# Substitutions in an antibody Fv against CutA

A glutamate sits in a loop of the bacterial divalent-cation tolerance protein CutA, just beyond a proline and a tyrosine. That loop, the charged helix end before it, and nearby parts of the protein form the site for the antibody Fv studied here. Every structure and outcome below is computed, so the effects on binding, however reasonable they look, have not been measured.

Target sequence: MSEEKPEKATIIVVCCTCPQEKAAELARFVIESQLAACVNILPEVRSIYRWNDKICDETESLLLIKTGQANYAELERSLRERHPYEVPEIVAIPIERGLPDYLQWVASCIGTDACAG

Starting Fv: VH: DVQLQESGPSLVKPSQTLSLTCSVTGDSVSGLNWSWIRKFPGNRLEYMGYVDSSGKYYYNPSLKSRISITRDTSKNQYYLDLNSVTTEDTATYYCANMVGTYWGQGTLVTVSA VL: DIVLTQSPATLSVTPGNSVSLSCRASQSVNFLLHWYQQKSHESPRLLIKYASQLESGIPSRFSGSGSGTDFTLSINSVETEDFGMYFCQQSNNDPRTFGGGTKLEIK

A model of the two together, with the target as the first chain:
């Protein structure tokens, strides 16, 4: 049932790759700062890319960060500041649909409501 | 809010080691990326080196093995050591984060007999 | 080392007029070129990052353009507070390097 505003949050998944040794630190930071509700860490991904005309092949971690669209700008700024890379991968993917109870929980962790236990 | 402040001697004799401290408040020194930059008389800027948040260090080859950048997480500080200084190392020294959004006020270091 | 050549070395302008400052790189730096302002007795202030991204808190009269080797900082309707030194800086290659600077002064 719709309540009188505030506006419902649009929930997104933010993908961020990082060195394996930074993954837990970054994930914990965004949760503790209430910039996200949940972070999945894929601890080992293989990244193949071109940089300065060389093909790079590196082992990294991938963070899947569940947050609201309204938090994206501050999340991006905070991640960029802490990320050791010059041009870190930080991209948002909209969630077309999801379990309503889960999406509501995400919104409660990052919005005007505290994430109650 | 992140703030940086340089401290150290304002006068160093030739052949000695110049040692500067950057005190960081508002965030952890181990969580961000930090650099040292100096400005010579005549408005020439030099990027001396940096340490990224993964702990990897990068030094300007013009400084060869004379430069060392270190961190102390317990004091929330990072440091510049420049060995074997000459009068050509006279400059204003700045600490800054790597992306350049936070800067210390700068400290003038004169190398003179 | 990548050499950044800034021109002109000095630019005299009457407040209210617009100006453009040039930075040329000795080899491509892609979009990894940044612009700083430094006034007397102050630390550098980041204006433009990654060629064209305006830093938060910087007036919209500042803009940046270019890629590869040729970059421009534009100031639309210069104000008296804009006088000072302007430096470009590249982060594409280590060592990171600065240009020699352009002094913007009142005509």
């Amino acid at each position: 049932m719709s309540e009188e505003k505030p506006e419902k949050a649009t929930i997104i998944v933010v993908c961020c790759t990082c060195p394996q040794e930074k993954a837990a630190e970054l994930a914990r930071f965004v949760i503790e700062s209430q910039l996200a509700a949940c972070v999945n860490i894929l601890p080992e991904v293989r990244s193949i890319y071109r940089w300065n005309d060389k093909i790079c092949d590196e082992t990294e971690s991938l963070l899947l960060i569940k947050t609201g669209q309204a938090n994206y700008a501050e999340l991006e700024r905070s991640l960029r500041e802490r990320h050791p890379y010059e041009v870190p991968e930080i991209v948002a993917i909209p969630i077309e649909r999801g379990l309503p109870d889960y999406l509501q929980w995400v919104a409660s962790c990052i919005g005007t409501d505290a994430c109650a236990g | 809010d992140v703030q940086l402040q340089e401290s150290g001697p304002s006068l160093v004799k030739p052949s000695q080691t110049l040692s500067l401290t950057c005190s960081v408040t508002g965030d952890s020194v181990s969580g961000l990326n930090w650099s040292w930059i100096r400005k010579f008389p005549g408005n020439r800027l030099e990027y001396m080196g940096y340490v990224d948040s993964s702990g990897k260090y990068y030094y300007n080859p013009s400084l060869k093995s004379r430069i060392s950048i270190t961190r102390d997480t317990s004091k929330n500080q990072y440091y510049l050591d420049l060995n074997s200084v000459t009068t050509e190392d006279t400059a204003t020294y700045y600490c800054a984060n790597m992306v350049g959004t936070y800067w210390g006020q700068g400290t003038l270091v004169t190398v003179s007999a | 080392d990548i050499v950044l050549t800034q021109s002109p070395a000095t630019l005299s302008v009457t407040p209210g007029n617009s100006v453009s400052l040039s930075c040329r790189a000795s080899q491509s730096v892609n979009f990894l070129l940044h612009w700083y302002q430094q006034k007397s007795h102050e630390s550098p202030r980041l204006l433009i990052k990654y060629a064209s991204q305006l830093e938060s808190g910087i007036p919209s009269r500042f803009s940046g353009s270019g890629s590869g080797t040729d970059f421009t900082l534009s100031i639309n309707s210069v104000e008296t507070e804009d006088f000072g030194m302007y430096f470009c800086q590249q982060s594409n290659n280590d060592p990171r390097t600065f240009g020699g600077g352009t002094k913007l002064e009142i005509k």

Binder residues are marked HC for the heavy chain or LC for the light chain. Numbering runs sequentially along each chain and follows no antibody scheme.

The distinctive glutamate is target Glu86. In the starting model it forms a salt bridge with LC Arg96 and hydrogen bonds with LC Tyr50 and LC Ser91. The heavy chain lies against the target's helical Glu81 and Arg82 and the loop residues His83 and Pro84, and it also reaches Lys22 on another helix. Each variant is built on the incumbent, the best design so far, and compared with it.

## HC V99L

HC Val99, in CDR-H3, has no consistent contact with the target. With leucine in its place, predicted affinity rises, and the variant becomes the incumbent.

HC Leu99 rests against target Arg80 and Glu81. Both are charged at their tips but have hydrocarbon stems that a neighbour can lie along. This contact may contribute, as may removing a side chain that branches right next to the loop's backbone. The gain does not establish that the position needs to be hydrophobic.

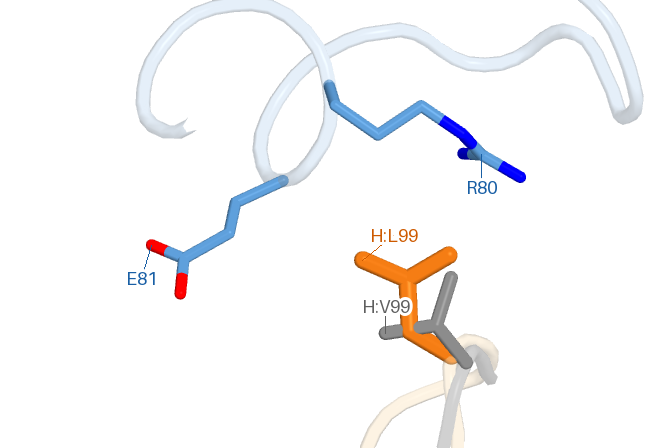
HC V99L beside target Arg80 and Glu81, with the old side chain in gray, the new one in orange and the target's residues in blue. Only one of the repeated predictions is pictured each time, with dashes for its possible hydrogen bonds; the text counts only contacts that most of the models share.

## HC S53D

HC Ser53, in CDR-H2, hydrogen-bonds to target Lys22 and to the backbone of target Arg82. The aspartate variant is predicted to bind far worse and is dropped.

The model cannot place this Fv on the target with confidence, so there are no new contacts to read. An acid near a lysine might look attractive, but a serine hydroxyl can donate a hydrogen bond and a carboxylate cannot. If serine is donating to the Arg82 carbonyl, aspartate would replace that bond with two oxygens facing each other.

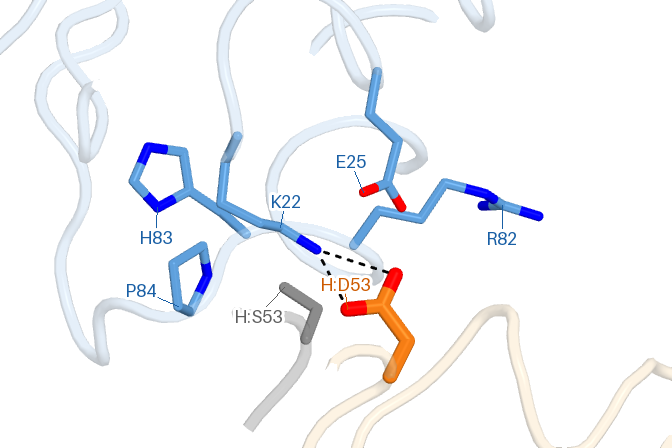
HC S53D with target Lys22, Glu25, Arg82, His83 and Pro84.

## LC A51V

LC Ala51 lies in CDR-L2 and makes no lasting contact with CutA. Valine leaves predicted affinity about where it was, and the incumbent keeps alanine.

LC Val51 does not engage the target either. The added methyl groups seem to be tolerated but have nothing on CutA to meet.

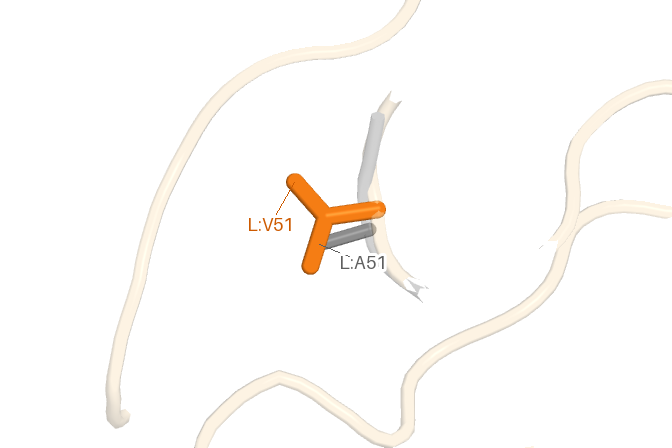
LC A51V, with no target residue near enough to be drawn.

## HC L32E

HC Leu32, in CDR-H1, lies against target Glu81 and Arg82. The modelled interaction gets much weaker with glutamate here, so leucine stays.

No reliable binding arrangement emerges for the variant. Glutamate could in principle pair with Arg82, but it would also bring a negative charge close to Glu81 and remove a nonpolar surface. The likely reading is that this spot suits a side chain that covers the stems of the two target residues.

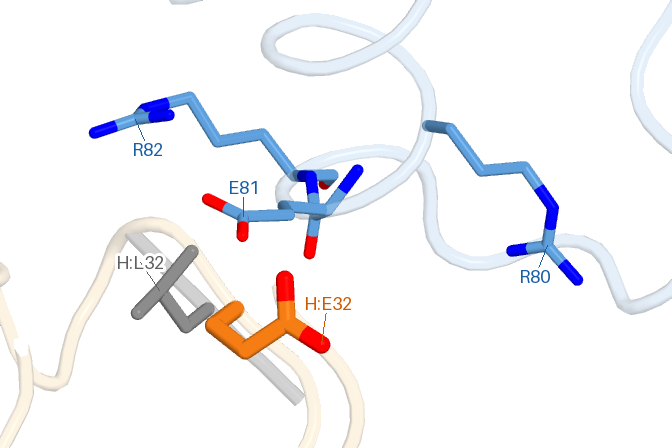
HC L32E, overlaid on the earlier design's pose, with target Arg80, Glu81 and Arg82.

## HC N33H/LC R96E

HC Asn33, in CDR-H1, hydrogen-bonds to the backbone of target Glu81 and His83, while LC Arg96, in CDR-L3, makes the salt bridge to target Glu86. With histidine and glutamate in their respective places, predicted affinity falls sharply. Neither substitution is kept.

The docking is too uncertain to show new contacts. The charge reversal would set one carboxylate against another, and the histidine ring may not reproduce the hydrogen-bond geometry of an asparagine amide. Either could be costly, and this variant cannot separate them.

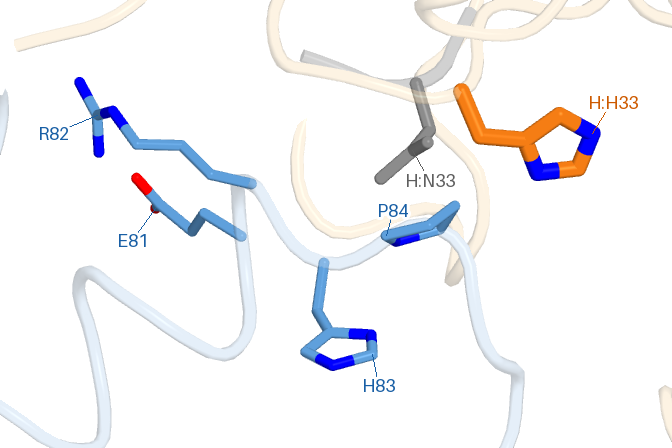
HC N33H, superimposed on the earlier design's pose, with target Glu81, Arg82, His83 and Pro84.

## HC D27I

HC Asp27, in CDR-H1, has mixed surroundings: it forms a salt bridge with target Arg82 but is also near the like charge of target Glu81. The isoleucine variant is predicted to bind worse, and the incumbent stands.

HC Ile27 only grazes Glu81. The substitution removes the repulsion and the salt bridge together, with little packing in return. The pairing with Arg82 is apparently worth more than the nearby acid costs.

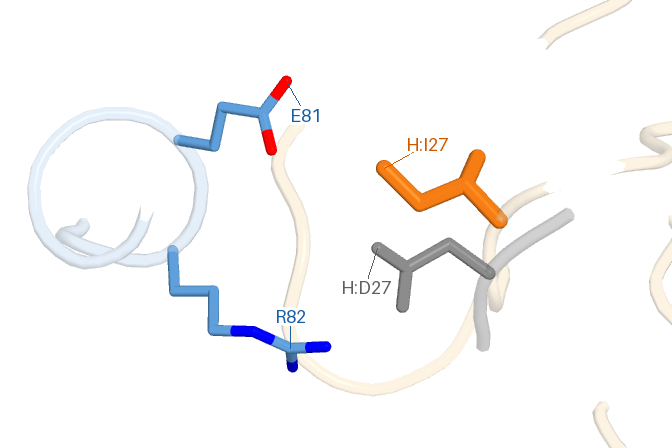
HC D27I with target Glu81 and Arg82.

## HC M98R/LC Y50R

HC Met98, in CDR-H3, has no persistent target contact. LC Tyr50, in CDR-L2, hydrogen-bonds to target Arg80 and to both the side chain and backbone of target Glu86. When both become arginine, the modelled interaction gets stronger, and the pair is carried forward.

HC Arg98 forms a salt bridge with Glu86 and hydrogen-bonds to the backbone of target His83, Pro84 and Tyr85. LC Arg50 gives up the tyrosine's hydrogen bonds and lies against Arg80, despite their shared charge. Elsewhere, HC Ser54 settles against Pro84, and HC Leu99 loses its contact with Arg80.

Arginine suits this loop chemically, since its guanidinium can donate to several backbone carbonyls while balancing an acid. That makes HC Arg98 a plausible source of the gain, but neither substitution is tested alone, so the credit belongs to the pair.

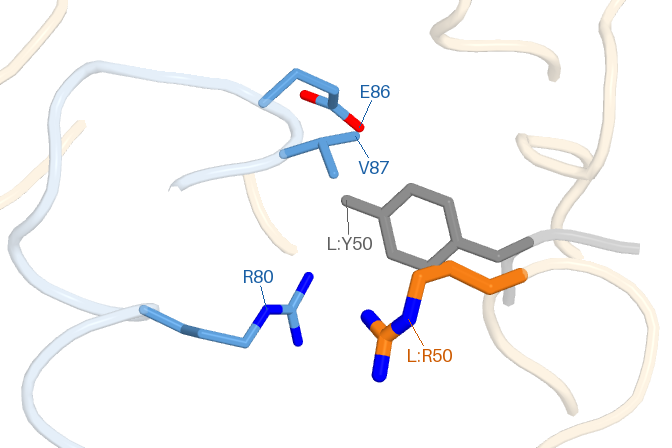
LC Y50R with target Arg80, Glu86 and Val87.

## LC R96W

LC Arg96 still forms its salt bridge with target Glu86, now shared with HC Arg98. Replacing it with tryptophan makes predicted affinity fall steeply, and the variant is set aside.

LC Trp96 lies against Glu86 but offers no countercharge. A carboxylate enclosed by an interface loses contact with water and needs polar partners to compensate, which an indole probably does poorly here. HC Arg98 does not appear to make the light-chain arginine redundant.

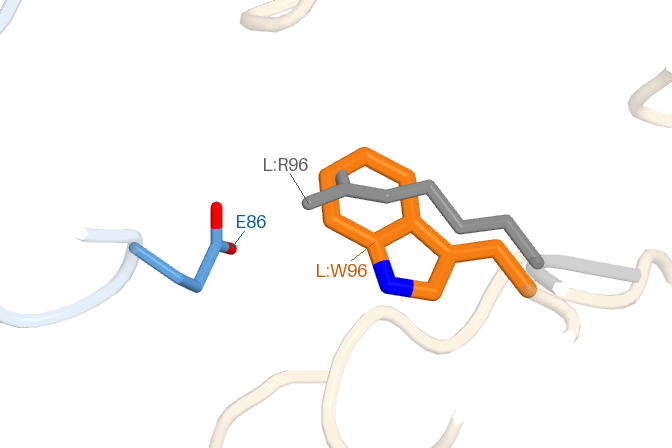
LC R96W with target Glu86.

## HC G31Y/S54H

HC Gly31, in CDR-H1, makes glancing contact with target Lys22, Glu25 and Arg82. HC Ser54, in CDR-H2, sits against target Lys22 and Pro84. With tyrosine at the first and histidine at the second, the Fv is predicted to bind much worse, and both substitutions are discarded.

The model finds no dependable placement for this variant. Two rings replace two very small residues close to the target, so crowding is a reasonable guess. How much each ring contributes is unresolved.

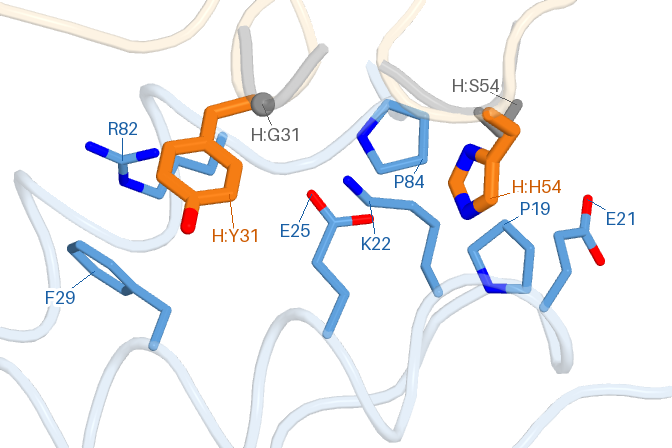
HC G31Y/S54H, laid over the earlier design's pose, with target Pro19, Glu21, Lys22, Glu25, Phe29, Arg82 and Pro84.

## HC G31R

Here HC Gly31, with its light contacts to target Lys22, Glu25 and Arg82, changes alone to arginine. The modelled interaction gets weaker, and glycine remains.

HC Arg31 brushes the same residues and forms no salt bridge with Glu25. HC Leu99 regains Arg80 and HC Asp27 is no longer close to Glu81, but neither shift explains a loss. A long cationic side chain may simply fit poorly near a lysine and an arginine.

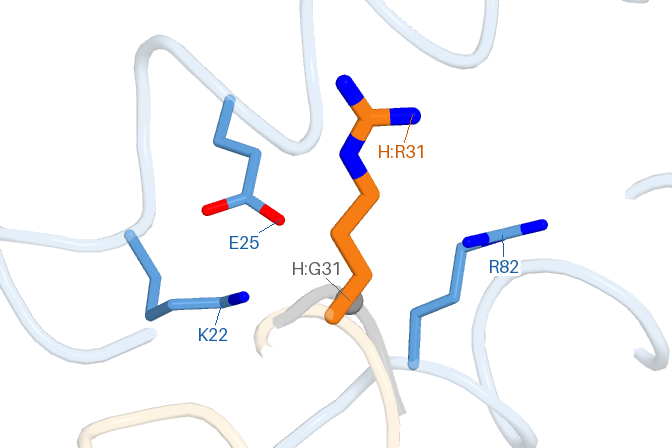
HC G31R with target Lys22, Glu25 and Arg82.

## HC L99D

In the incumbent, HC Leu99 lies against target Glu81. Predicted affinity is essentially unchanged with aspartate, so leucine is retained.

HC Asp99 has only marginal contact with Arg80 and Glu81. That an acid with so little contact matches leucine argues against hydrophobic packing being essential here. Unlike valine, both residues branch a carbon further from the backbone, which might suit the loop. The surrounding sequence has changed since valine was replaced, though, so that comparison is indirect.

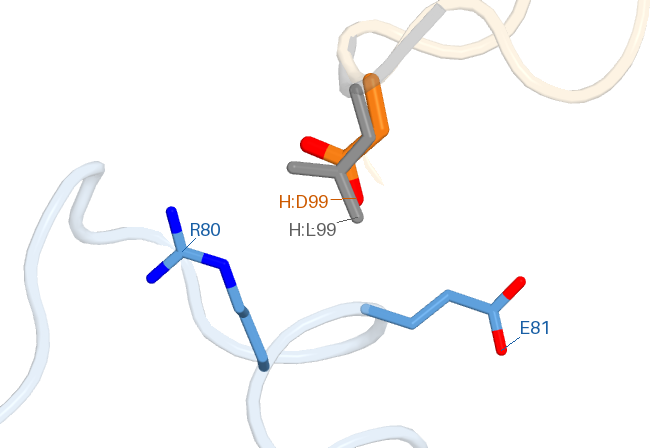
HC L99D with target Arg80 and Glu81.

## HC G31A

HC Gly31, still skimming target Lys22, Glu25 and Arg82, gains a methyl group. The variant is predicted to bind better and takes over as the incumbent.

HC Ala31 touches the same residues just as lightly. HC Leu99 recovers its contact with Arg80, and HC Asn33 loses its hydrogen bond to the Glu81 backbone. These changes do not clearly explain the gain, since the Leu99 contact also returns with HC G31R. Alanine may restrain the loop's backbone while staying small enough to fit.

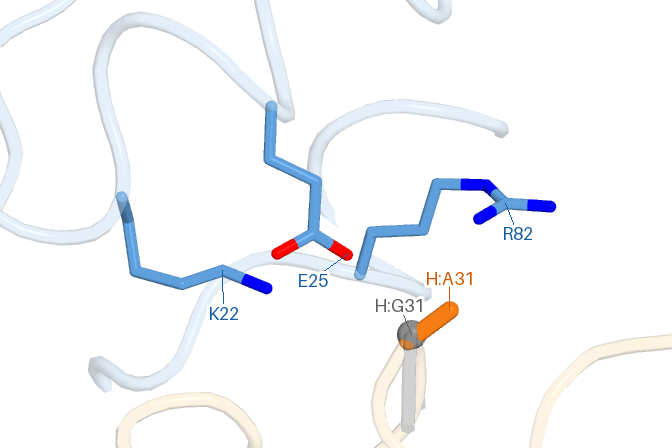
HC G31A with target Lys22, Glu25 and Arg82.

## HC A31D

The new HC Ala31, at the fringe of target Lys22, Glu25 and Arg82, is changed to aspartate. Predicted affinity falls, and alanine stays.

HC Asp31 sits near the like charge of Glu25 and pairs with neither basic residue. HC Asn33 regains its bond to the Glu81 backbone, which is not enough to compensate. Repulsion probably contributes, but arginine also fares poorly here, so size may matter as well as charge.

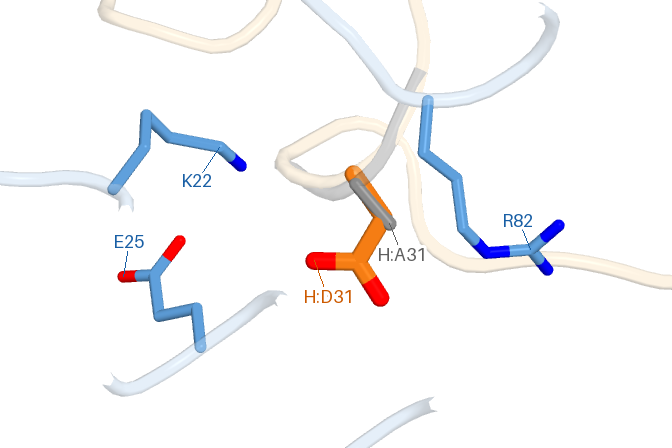
HC A31D with target Lys22, Glu25 and Arg82.

## LC R96W with HC Ala31 in place

LC Arg96, the salt-bridge partner of target Glu86, is again replaced by tryptophan, now on the alanine-bearing incumbent. The modelled interaction gets far weaker, and arginine is kept.

As before, LC Trp96 rests on Glu86 without balancing its charge. HC Asn33 recovers its bond to the Glu81 backbone, while HC Ser54 loses contact with Lys22. A large loss in both backgrounds supports the inference that the salt bridge matters, although the ring's bulk could add to the penalty.

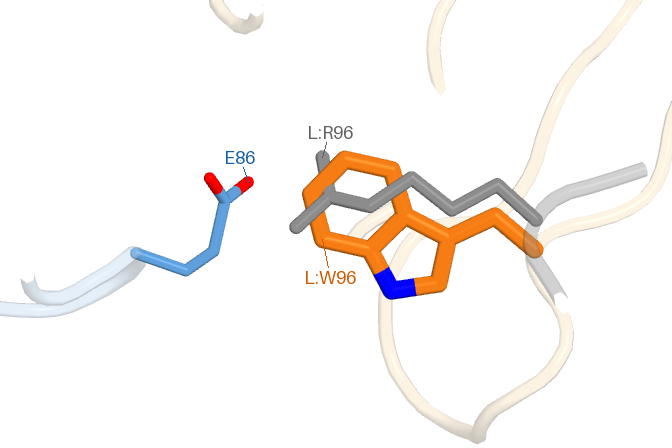
LC R96W in the HC Ala31 background, with target Glu86.

## HC A31N

Asparagine, similar to aspartate in size but neutral, replaces HC Ala31 and its faint contacts with target Lys22, Glu25 and Arg82. This Fv is predicted to bind worse and is not adopted.

HC Asn31 lies against Arg82, so closer contact does not by itself help. With a neutral residue also losing ground, charge cannot be the whole explanation at this position. A preference for a very small side chain fits all the variants tried here.

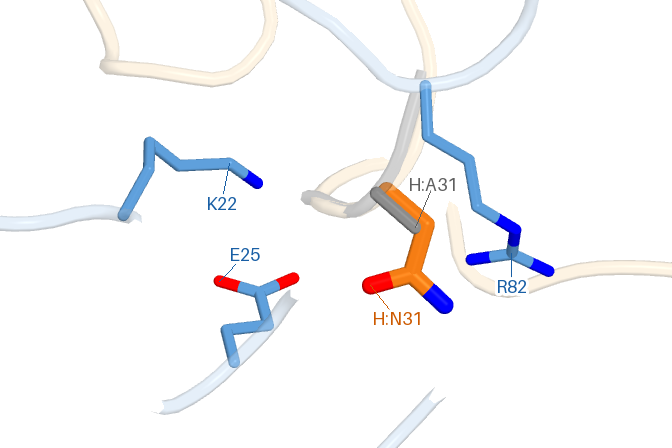
HC A31N with target Lys22, Glu25 and Arg82.

## LC N30S

LC Asn30, in CDR-L1, has no stable contact with the target. With serine, the modelled interaction is about as strong as before, and the incumbent is unchanged.

LC Ser30 also stays clear of CutA. Exchanging small polar residues away from the contact surface seems to matter little.

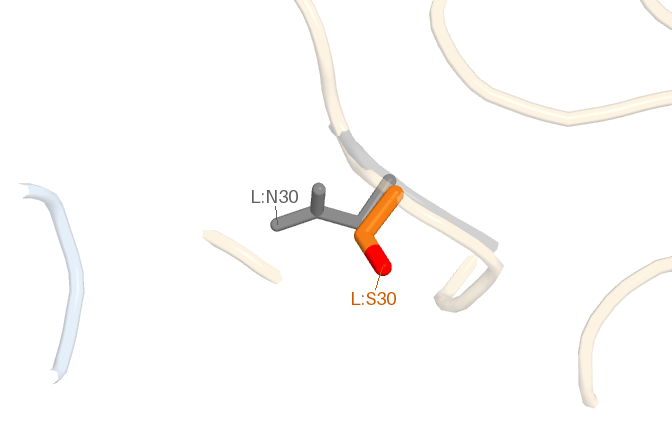
LC N30S, with no target residue close enough to appear.

## HC S30T

HC Ser30, in CDR-H1, lightly touches target Lys22 and Glu25. Threonine leaves predicted affinity roughly level, so serine is kept.

HC Thr30 makes a hydrogen bond to Lys22 through its own backbone. A bond at the rim of an interface competes with water, which may be why it brings no clear benefit.

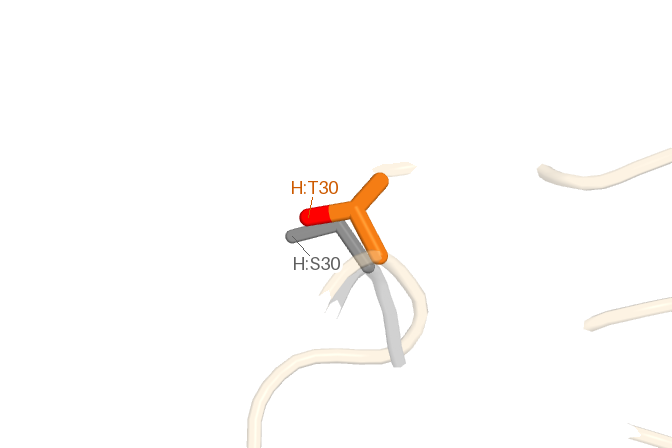
HC S30T, shown without any target residue because none is near enough to draw.

## The resulting Fv

The best design carries HC G31A/M98R/V99L and LC Y50R. It is predicted to bind far better than the starting Fv, and its modelled interface is moderately confident.

Final sequences: VH: DVQLQESGPSLVKPSQTLSLTCSVTGDSVSALNWSWIRKFPGNRLEYMGYVDSSGKYYYNPSLKSRISITRDTSKNQYYLDLNSVTTEDTATYYCANRLGTYWGQGTLVTVSA VL: DIVLTQSPATLSVTPGNSVSLSCRASQSVNFLLHWYQQKSHESPRLLIKRASQLESGIPSRFSGSGSGTDFTLSINSVETEDFGMYFCQQSNNDPRTFGGGTKLEIK

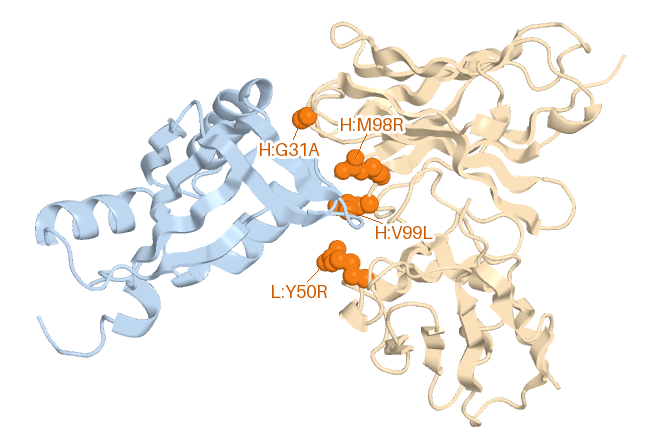
The whole final complex, with the target in pale blue, the binder in pale orange and the side chains that differ from the start as orange spheres.

## What CutA wants from a binder

The predictions favor positive charge and hydrogen-bond donors around target Glu86. LC Arg96 has the clearest support, and LC Ser91 adds a hydrogen bond. HC Arg98 pairs with the same glutamate and bonds to the backbone of target Pro84 and Tyr85, though its benefit is seen only together with LC Arg50.

Along target Glu81 and Arg82, the models favor nonpolar cover from HC Leu32, an acid at HC position 27 to pair with Arg82, and a small hydroxyl at HC position 53 to meet the backbone. HC position 31 does best with alanine. HC position 99 prefers leucine to valine but also accepts aspartate. HC Asn33 bonds to the target's His83 backbone, HC Tyr102 to Glu81, and LC Leu32 lies against target Trp51 and Val87, but none of these is tested alone.

The predictions argue against removing either the LC Arg96 or HC Asp27 salt bridge, putting acids at HC positions 32 or 53, and using the larger side chains tried at HC position 31. Conservative substitutions at LC positions 30 and 51 and HC position 30 make little computed difference. On this mixed-charge surface, an added charge is promising only where it can reach a partner without displacing a useful contact.